# Side chains at the interface of a minibinder and the ferric uptake regulation protein

The target was the ferric uptake regulation protein: MMVIIQNVGQYLLDNGIKPSIQRIKIFDFLMKNHEHPTVDKIFLSLSDEIPTLSKTTVYNTLKLFQSQGIVNIVNIEDHETRYDCDTSFHGHFKCLECKNLYDFELENTELNINKFEGFKITESHYYLKGLCKSCLSNKI

The starting minibinder was: GNENGKLYFEGMSELELIIAFAYADEEDEEDMVKDLKRFGFTEKEVREFVRFAKKEYKKVLKGDEEALKRLKKALKELYETFLRRNQ

Predicted complex (target, then binder):
């Protein structure tokens, strides 16, 4: 679930990122598009309104956002990196038939990670794969 | 698709645009020149607006509310110029 951000430029500044038209537009696209896009999707979607945009710029911008903690990667598939600006702890379900990716809330109970006391955990992911209700009903 | 060739500031808030211009580095400014020249702006117009935005926004950060009003007015005029030149 994404917190509504009214001023992306100020949000970037608050997170140590110098804003630019391209950085603002890329983050805004992520915030408005819940499909968790790839670099290619972001580039194709924005290239007409930002003539100077390149795929390299999109990639570097997303890496910058990730390094500052405002974007997470979604590596539910090997070799297909997707990006999510909702950095709250939540789950992702992928339907293996229609390929749709769904967000879902985890319970508001924190994980018991006492086994890793004294460790530094740098990221955490919760992935489910299967068939969505629609695709399942078509097969069973 | 973008059938109308919209300029990127059509989808940005007034404050977001002000911040983007005020924080533009050299590379950002060159991109802005290239982009805005496609919509009928001269290089001089773009660079003068960037300088103005940087100067005024420094005042805004120090609490100058009138500087923010001047920035909003200048941005509105820039946008209306865009509309007139691209009708």
């Amino acid at each position: 679930m994404m917190v509504i951000i009214q001023n992306v430029g100020q949000y970037l500044l608050d997170n140590g990122i110098k804003p630019s038209i391209q950085r603002i537009k890329i983050f805004d696209f992520l915030m408005k598009n819940h499909e968790h896009p790839t670099v290619d999707k972001i580039f194709l979607s924005l290239s007409d309104e930002i003539p100077t945009l390149s795929k390299t710029t999109v990639y570097n911008t997303l890496k910058l956002f990730q390094s500052q903690g405002i974007v997470n990667i979604v590596n539910i598939e090997d070799h297909e990196t997707r990006y999510d600006c909702d950095t709250s702890f939540h789950g992702h379900f992928k339907c293996l038939e229609c390929k749709n990716l769904y967000d879902f809330e985890l319970e508001n109970t924190e994980l018991n990670i006492n086994k890793f006391e004294g460790f530094k955990i740098t990221e955490s992911h919760y992935y489910l794969k299967g068939l969505c209700k629609s695709c399942l009903s078509n097969k069973i | 698709g973008n059938e109308n060739g919209k300029l990127y500031f059509e989808g940005m808030s007034e404050l977001e645009l002000i911040i983007a211009f005020a924080y533009a580095d050299e590379e950002d400014e060159e991109d802005m020149v290239k982009d805005l020249k496609r919509f009928g702006f001269t290089e001089k117009e773009v660079r003068e607006f960037v300088r103005f935005a940087k100067k005024e926004y420094k005042k805004v950060l120090k609490g100058d509310e009138e500087a923010l009003k001047r920035l909003k007015k200048a941005l509105k005029e820039l946008y209306e110029t865009f509309l007139r030149r691209n009708q």

Every structure and binding outcome here is a prediction drawn from a modeled interface, not a measurement.

## Helix 2 and the loop before it

The first candidate carried the binder mutation Tyr23→Leu. Per the model, binding moved neither up nor down appreciably, so the starting design remained the incumbent, the design to beat. Tyr23, on helix 2, had rested against the target's Leu13 and Pro19, and leucine reached both. Elsewhere, binder Asn4 and Leu7 picked up contacts with target Asp48, Lys25 and Glu49, to no net benefit. An aliphatic side chain could apparently stand in for the ring on this nonpolar patch.

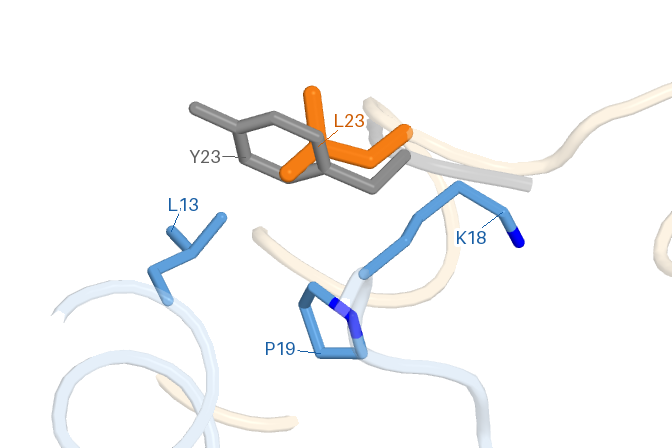
Tyr23→Leu beside target Leu13, Lys18 and Pro19, with the old side chain in gray, the new one in orange and the target's residues in blue. Only one of the repeated predictions is pictured each time, with dashes for its possible hydrogen bonds; some don't hold up in repeat predictions, and the text doesn't count them.

When Met12→Trp was modeled, the complex was destabilized. From its loop in the binder, Met12 had nestled against the target's Ile21, Ile24 and Lys25, whereas the tryptophan candidate could not be placed reliably. A flexible methionine can adapt to an uneven surface, which a broad, rigid indole may have been unable to do.

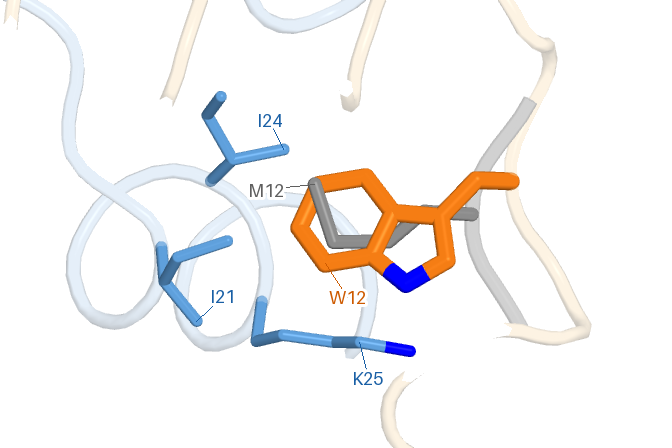
Met12→Trp with target Ile21, Ile24 and Lys25.

## Helix 3 and the periphery

With Lys34→Leu applied, contact with the target was predicted to strengthen, and this candidate became the incumbent. Both side chains lay against the target's Thr52 from helix 3, so no new partner accounted for the gain. Leucine may have offered the threonine's methyl group a better nonpolar surface, without holding a charge at the interface.

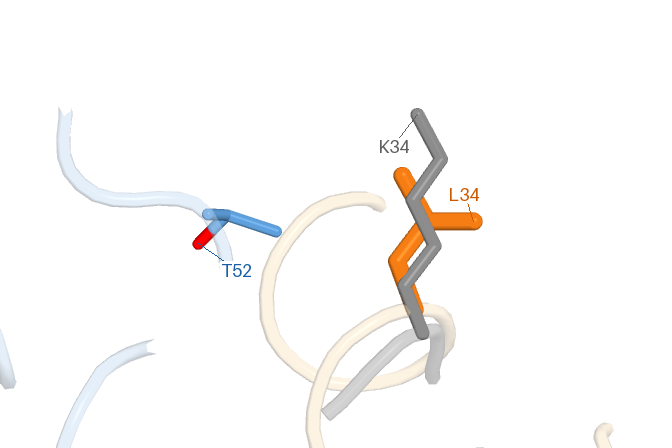
Lys34→Leu next to target Thr52.

After Tyr57→Asn, computed binding moved downward relative to the new incumbent. Tyr57, on helix 4 of the binder, had only grazed the target's Gln10, and asparagine made no lasting contact. So light a touch hardly explained the loss, though the ring may also have supported the binder's own fold.

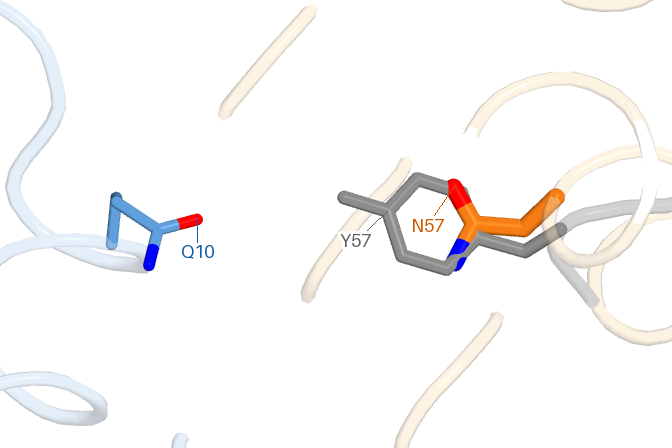
Tyr57→Asn near target Gln10.

When Lys6→Leu was modeled on helix 1, the complex became less stable. Neither side chain engaged the target consistently, and binder Asn4 even gained packing and a hydrogen bond with target Asp48, so the contacts left the result unexplained. The exchange that had helped at position 34 did not transfer to a site where leucine had no partner on the target.

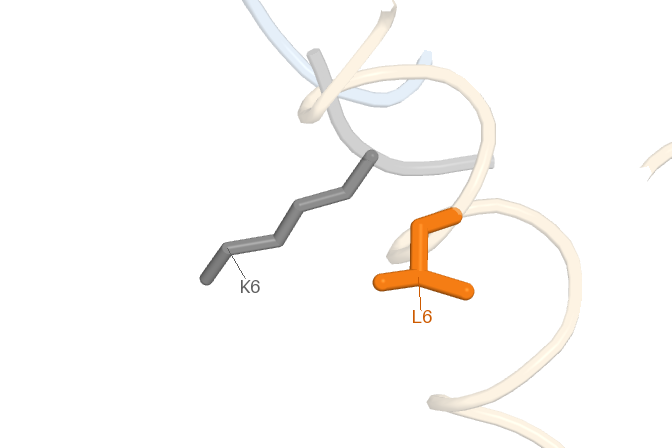
Lys6→Leu, with the old binder laid onto the new pose and no target residue close enough to draw.

## Facing the target's Pro19 and Ile21

With Ala20→Tyr, the hold on the target was expected to weaken greatly. The methyl group of Ala20, on binder helix 2, had sat directly against the target's Ile21, and with tyrosine no dependable arrangement emerged. An interfacial alanine can look like an invitation to add bulk, but here it probably marked a close approach with little room to spare.

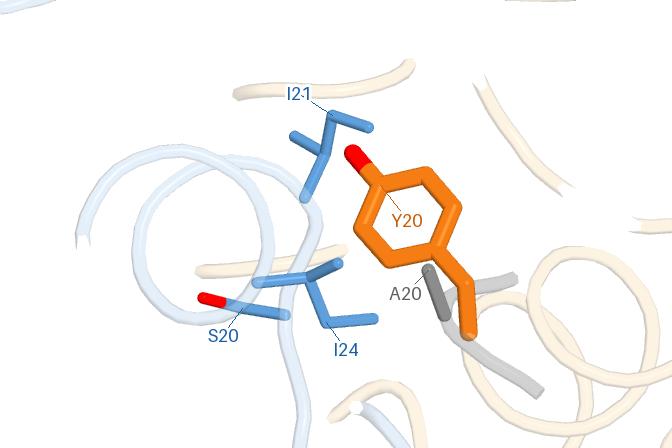
Ala20→Tyr with target Ser20, Ile21 and Ile24.

Per the model, binding after Tyr23→Asn fell far below that of the incumbent. Asparagine still touched the target's Pro19 but no longer reached its Leu13, and a new contact between binder Asp35 and target Ile50 did not compensate. The short, polar amide probably covered this hydrophobic patch poorly.

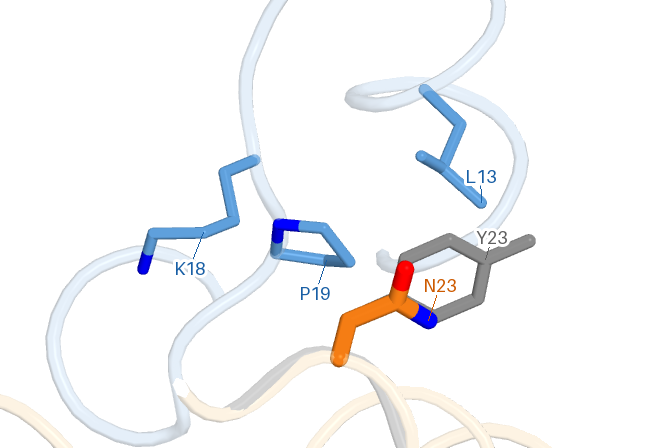
Tyr23→Asn with target Leu13, Lys18 and Pro19.

Modeling Tyr8→Asp left the complex severely destabilized. Tyr8, on binder helix 1, had leaned on the target's Ile21, and the aspartate candidate had no trustworthy placement. The likely cost was twofold: the ring's packing was removed, and a carboxylate that prefers water was set beside a hydrocarbon side chain.

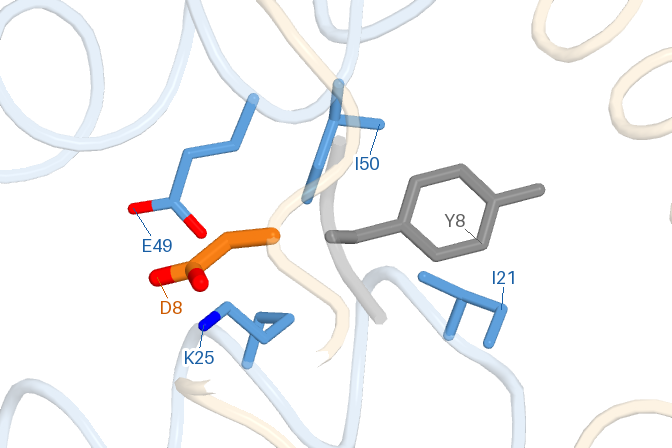
Tyr8→Asp, laid onto the earlier design's pose, with target Ile21, Lys25, Glu49 and Ile50.

When Tyr23→Glu was applied, the predicted association weakened sharply. Tyrosine had covered the target's Leu13 and Pro19, but the model could not settle on a position for glutamate. Neither target side chain can hydrogen-bond to a carboxylate, so there was presumably little to repay the cost of stripping away its water.

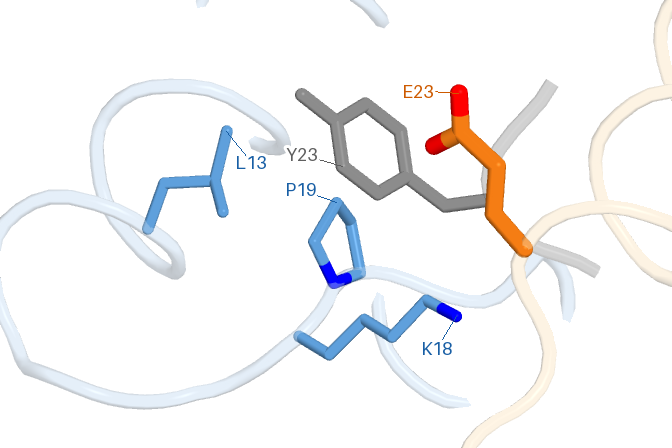
Tyr23→Glu with target Leu13, Lys18 and Pro19.

## Along helices 2 and 3

After Asp31→Leu, modeled binding stayed about level, and the mutation was not kept. Aspartate and leucine both met the target's Thr52 from binder helix 3. Position 34 faced the same threonine and had benefited from leucine, so sharing a partner did not mean sharing a preference.

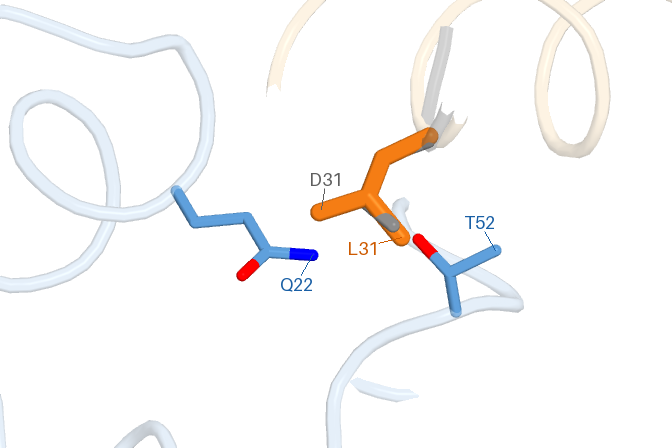
Asp31→Leu with target Gln22 and Thr52.

When Tyr23→Trp was modeled, the complex lost a great deal of stability. Tryptophan lay against the target's Leu13 and Pro19 just as tyrosine had, so the contacts alone did not explain the drop. Since leucine had been tolerated, the site seemed to depend on size and shape as well as hydrophobicity, and the fused rings may have been too large to sit well.

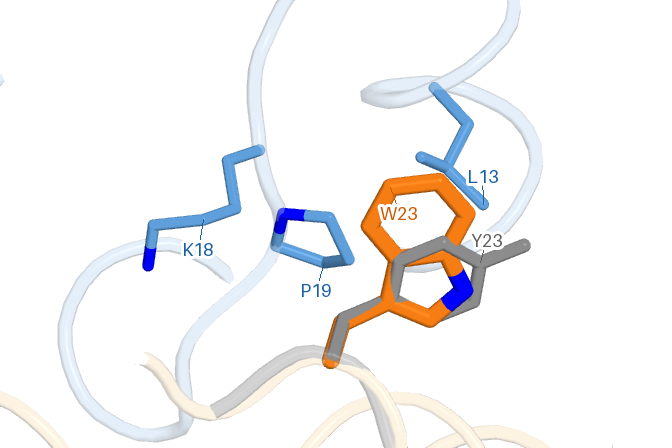
Tyr23→Trp with target Leu13, Lys18 and Pro19.

With Glu16→Asn, contact with the target was predicted to tighten, and the mutation joined Leu34 in a new incumbent. Glu16, on binder helix 2, had packed against the target's Asn7, Val8 and Ile24 and hydrogen-bonded to the Val8 backbone. Asparagine kept the Ile24 contact and instead formed hydrogen bonds to target Asn7 and the backbone of Gly9. A shorter, neutral amide that both donates and accepts hydrogen bonds plausibly suited this spot better than a carboxylate.

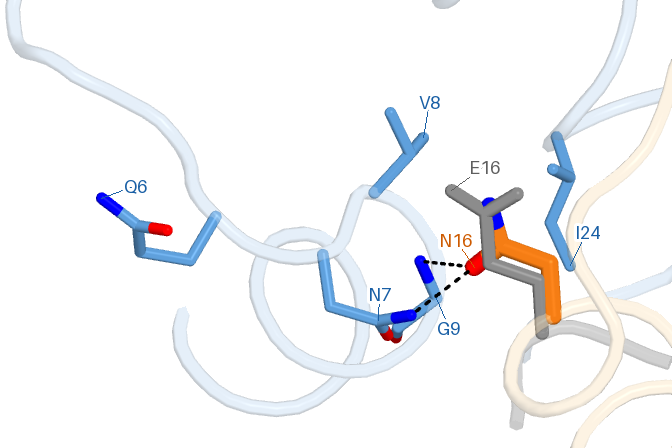
Glu16→Asn among target Gln6, Asn7, Val8, Gly9 and Ile24.

Computed binding after Asp35→Tyr moved steeply downward. Asp35, on binder helix 3, had rested on the target's Pro51 and Thr52 while hydrogen-bonding to both the backbone and the side chain of that threonine. The tyrosine candidate yielded no reliable geometry. A compact carboxylate can accept hydrogen bonds from closely spaced donors, an arrangement that a long phenol probably could not reproduce.

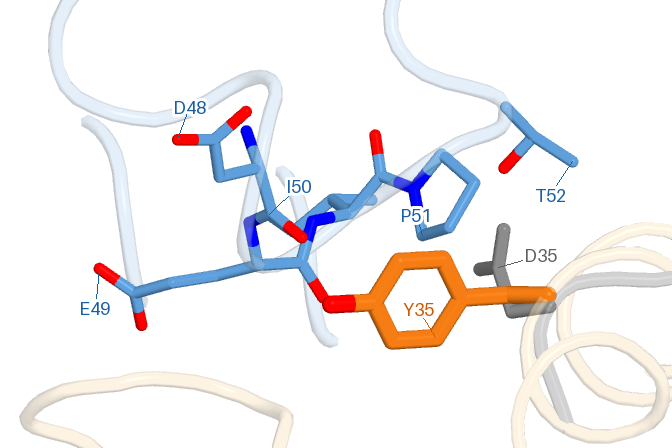
Asp35→Tyr, laid onto the earlier design's pose, with target Asp48 through Thr52.

When Ala20→Glu was modeled, the complex was strongly destabilized. Alanine's contact with the target's Ile21 gave way to an uncertain pose. An aromatic and an acidic replacement had now both fared badly, which pointed to size as the shared problem, perhaps compounded here by charge.

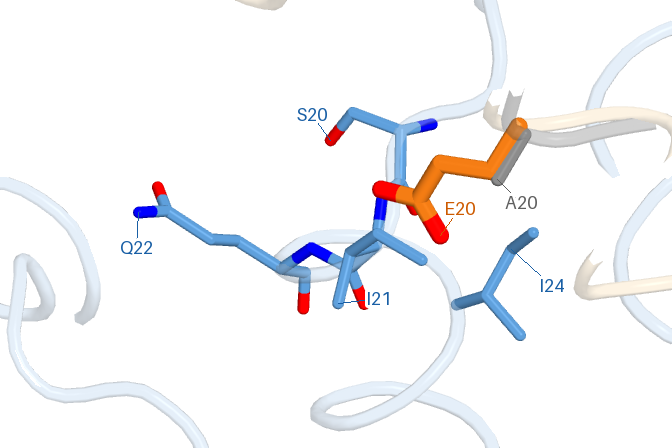
Ala20→Glu, laid onto the earlier design's pose, with target Ser20, Ile21, Gln22 and Ile24.

With Tyr23→Arg applied, binding was expected to be much weaker. Arginine still reached the target's Leu13 and Pro19, and binder Asn4 and Ala20 gained contacts with target Asp48 and Ser20, respectively. However, binder Asn16 lost its hydrogen bond to target Asn7. That loss may have contributed, as may the placement of a long, charged side chain on a nonpolar patch.

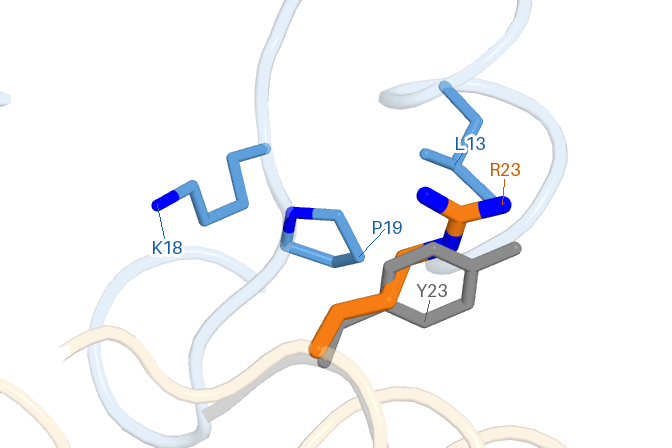
Tyr23→Arg with target Leu13, Lys18 and Pro19.

Per the model, Arg38→Lys left binding about where it had been, and the incumbent kept its arginine. Both side chains touched the target's Pro51 from binder helix 3. Each has a run of methylene groups ending in a positive charge, so the guanidinium group itself appeared dispensable.

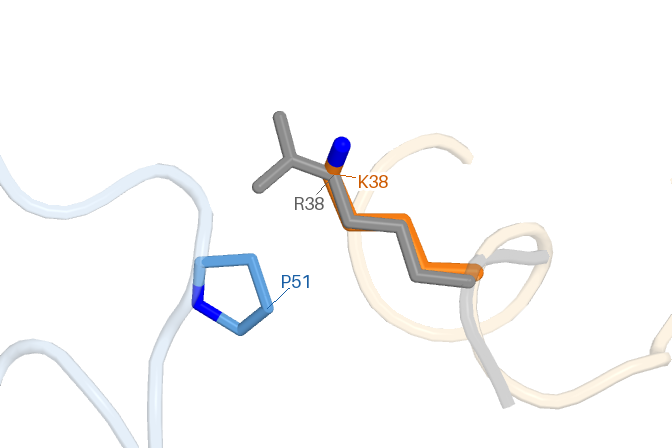
Arg38→Lys beside target Pro51.

## Around the target's Asn7 and Gly9

When Leu15→Glu was modeled, the stability of the complex was essentially unaffected, and the incumbent stood. Leu15, on binder helix 2, had lain against the target's Asn7. Glutamate only brushed that residue, and binder Asn16 lost its hydrogen bond to it. The level outcome suggested that this bond alone explained neither the benefit of Asn16 nor the cost of Arg23.

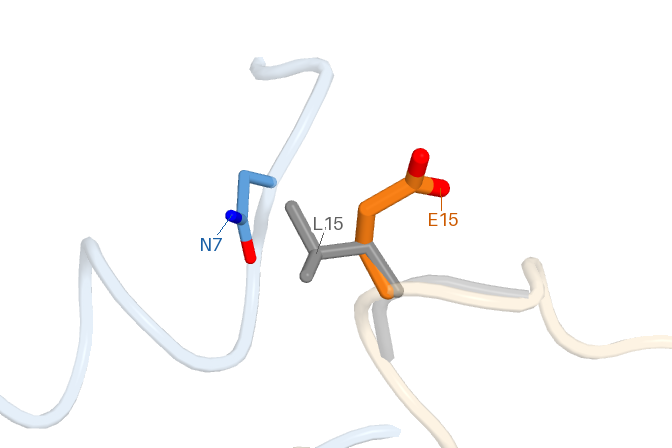
Leu15→Glu beside target Asn7.

With Ile19→Leu, contact with the target was predicted to strengthen, and this candidate took over as incumbent. On binder helix 2, isoleucine had touched the target's Gly9 and Pro19, and leucine extended that reach to Gln10. Binder Ser13 also gained a hydrogen bond to target Asn7, and binder Ala20 came against target Ser20. Moving the side chain's branch one carbon outward may have let the helix seat more closely.

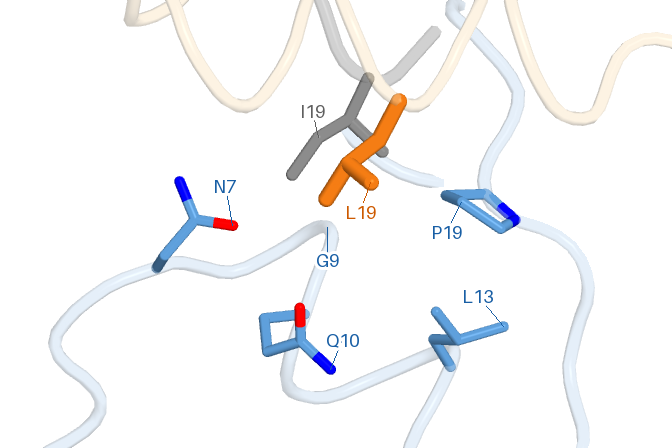
Ile19→Leu with target Asn7, Gly9, Gln10, Leu13 and Pro19.

After Leu19→Ala, modeled binding dropped far below the incumbent's. Alanine retained the target's Pro19 but let go of Gly9 and Gln10, while binder Ser13 and Asn16 lost their hydrogen bonds to target Asn7. New contacts from binder Glu10 to target Lys25, and from binder Asn16 to target Val8, did not make up the difference. A methyl group was probably too small to fill the space that leucine had occupied.

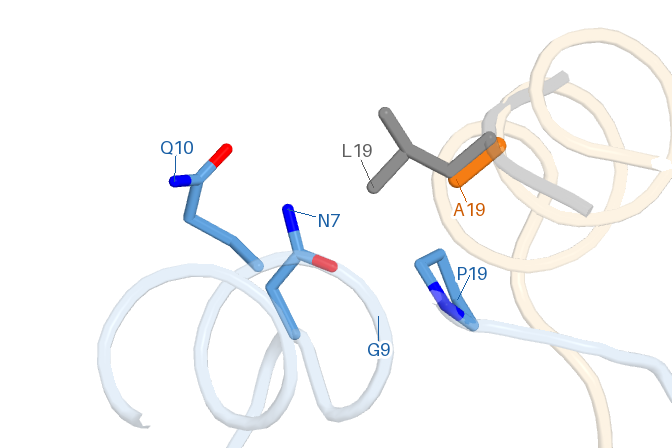
Leu19→Ala with target Asn7, Gly9, Gln10 and Pro19.

## The interface as a whole

The best design carried Glu16→Asn/Ile19→Leu/Lys34→Leu. Its interface was modeled with confidence, and it was predicted to bind far better than the starting design.

Its sequence was: GNENGKLYFEGMSELNLILAFAYADEEDEEDMVLDLKRFGFTEKEVREFVRFAKKEYKKVLKGDEEALKRLKKALKELYETFLRRNQ

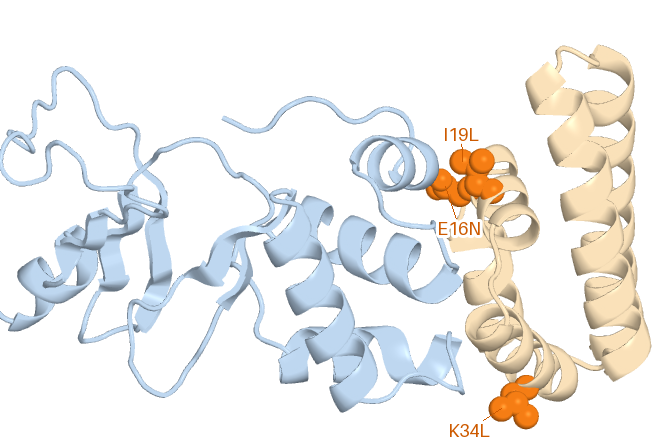
The whole final complex, with the target in pale blue, the binder in pale orange and the side chains that differ from the start as orange spheres.

The predictions favored a binder that covered the target's Leu13, Pro19, Ile21 and Ile24 with nonpolar side chains of closely matched size. That meant tyrosine at binder position 8, flexible methionine at 12, leucine at 19 and a small alanine at 20. Position 23 was served by tyrosine, with leucine doing about as well when tried in the starting design.

Beside that patch, the predictions favored short polar side chains that hydrogen-bonded to the target's backbone: binder Asn16 at target Gly9, and binder Asp35 at target Thr52, with Leu34 packing alongside. Binder positions 15, 31 and 38 each tolerated the one replacement tried.

The changes predicted to be most costly were added bulk at binder positions 20 and 35, a shortened side chain at 19, an acid at 8, and a charged, small polar or oversized residue at 23. The model also disfavored tryptophan at 12, leucine at 6 and asparagine at 57, even though the latter two positions made little or no contact with the target.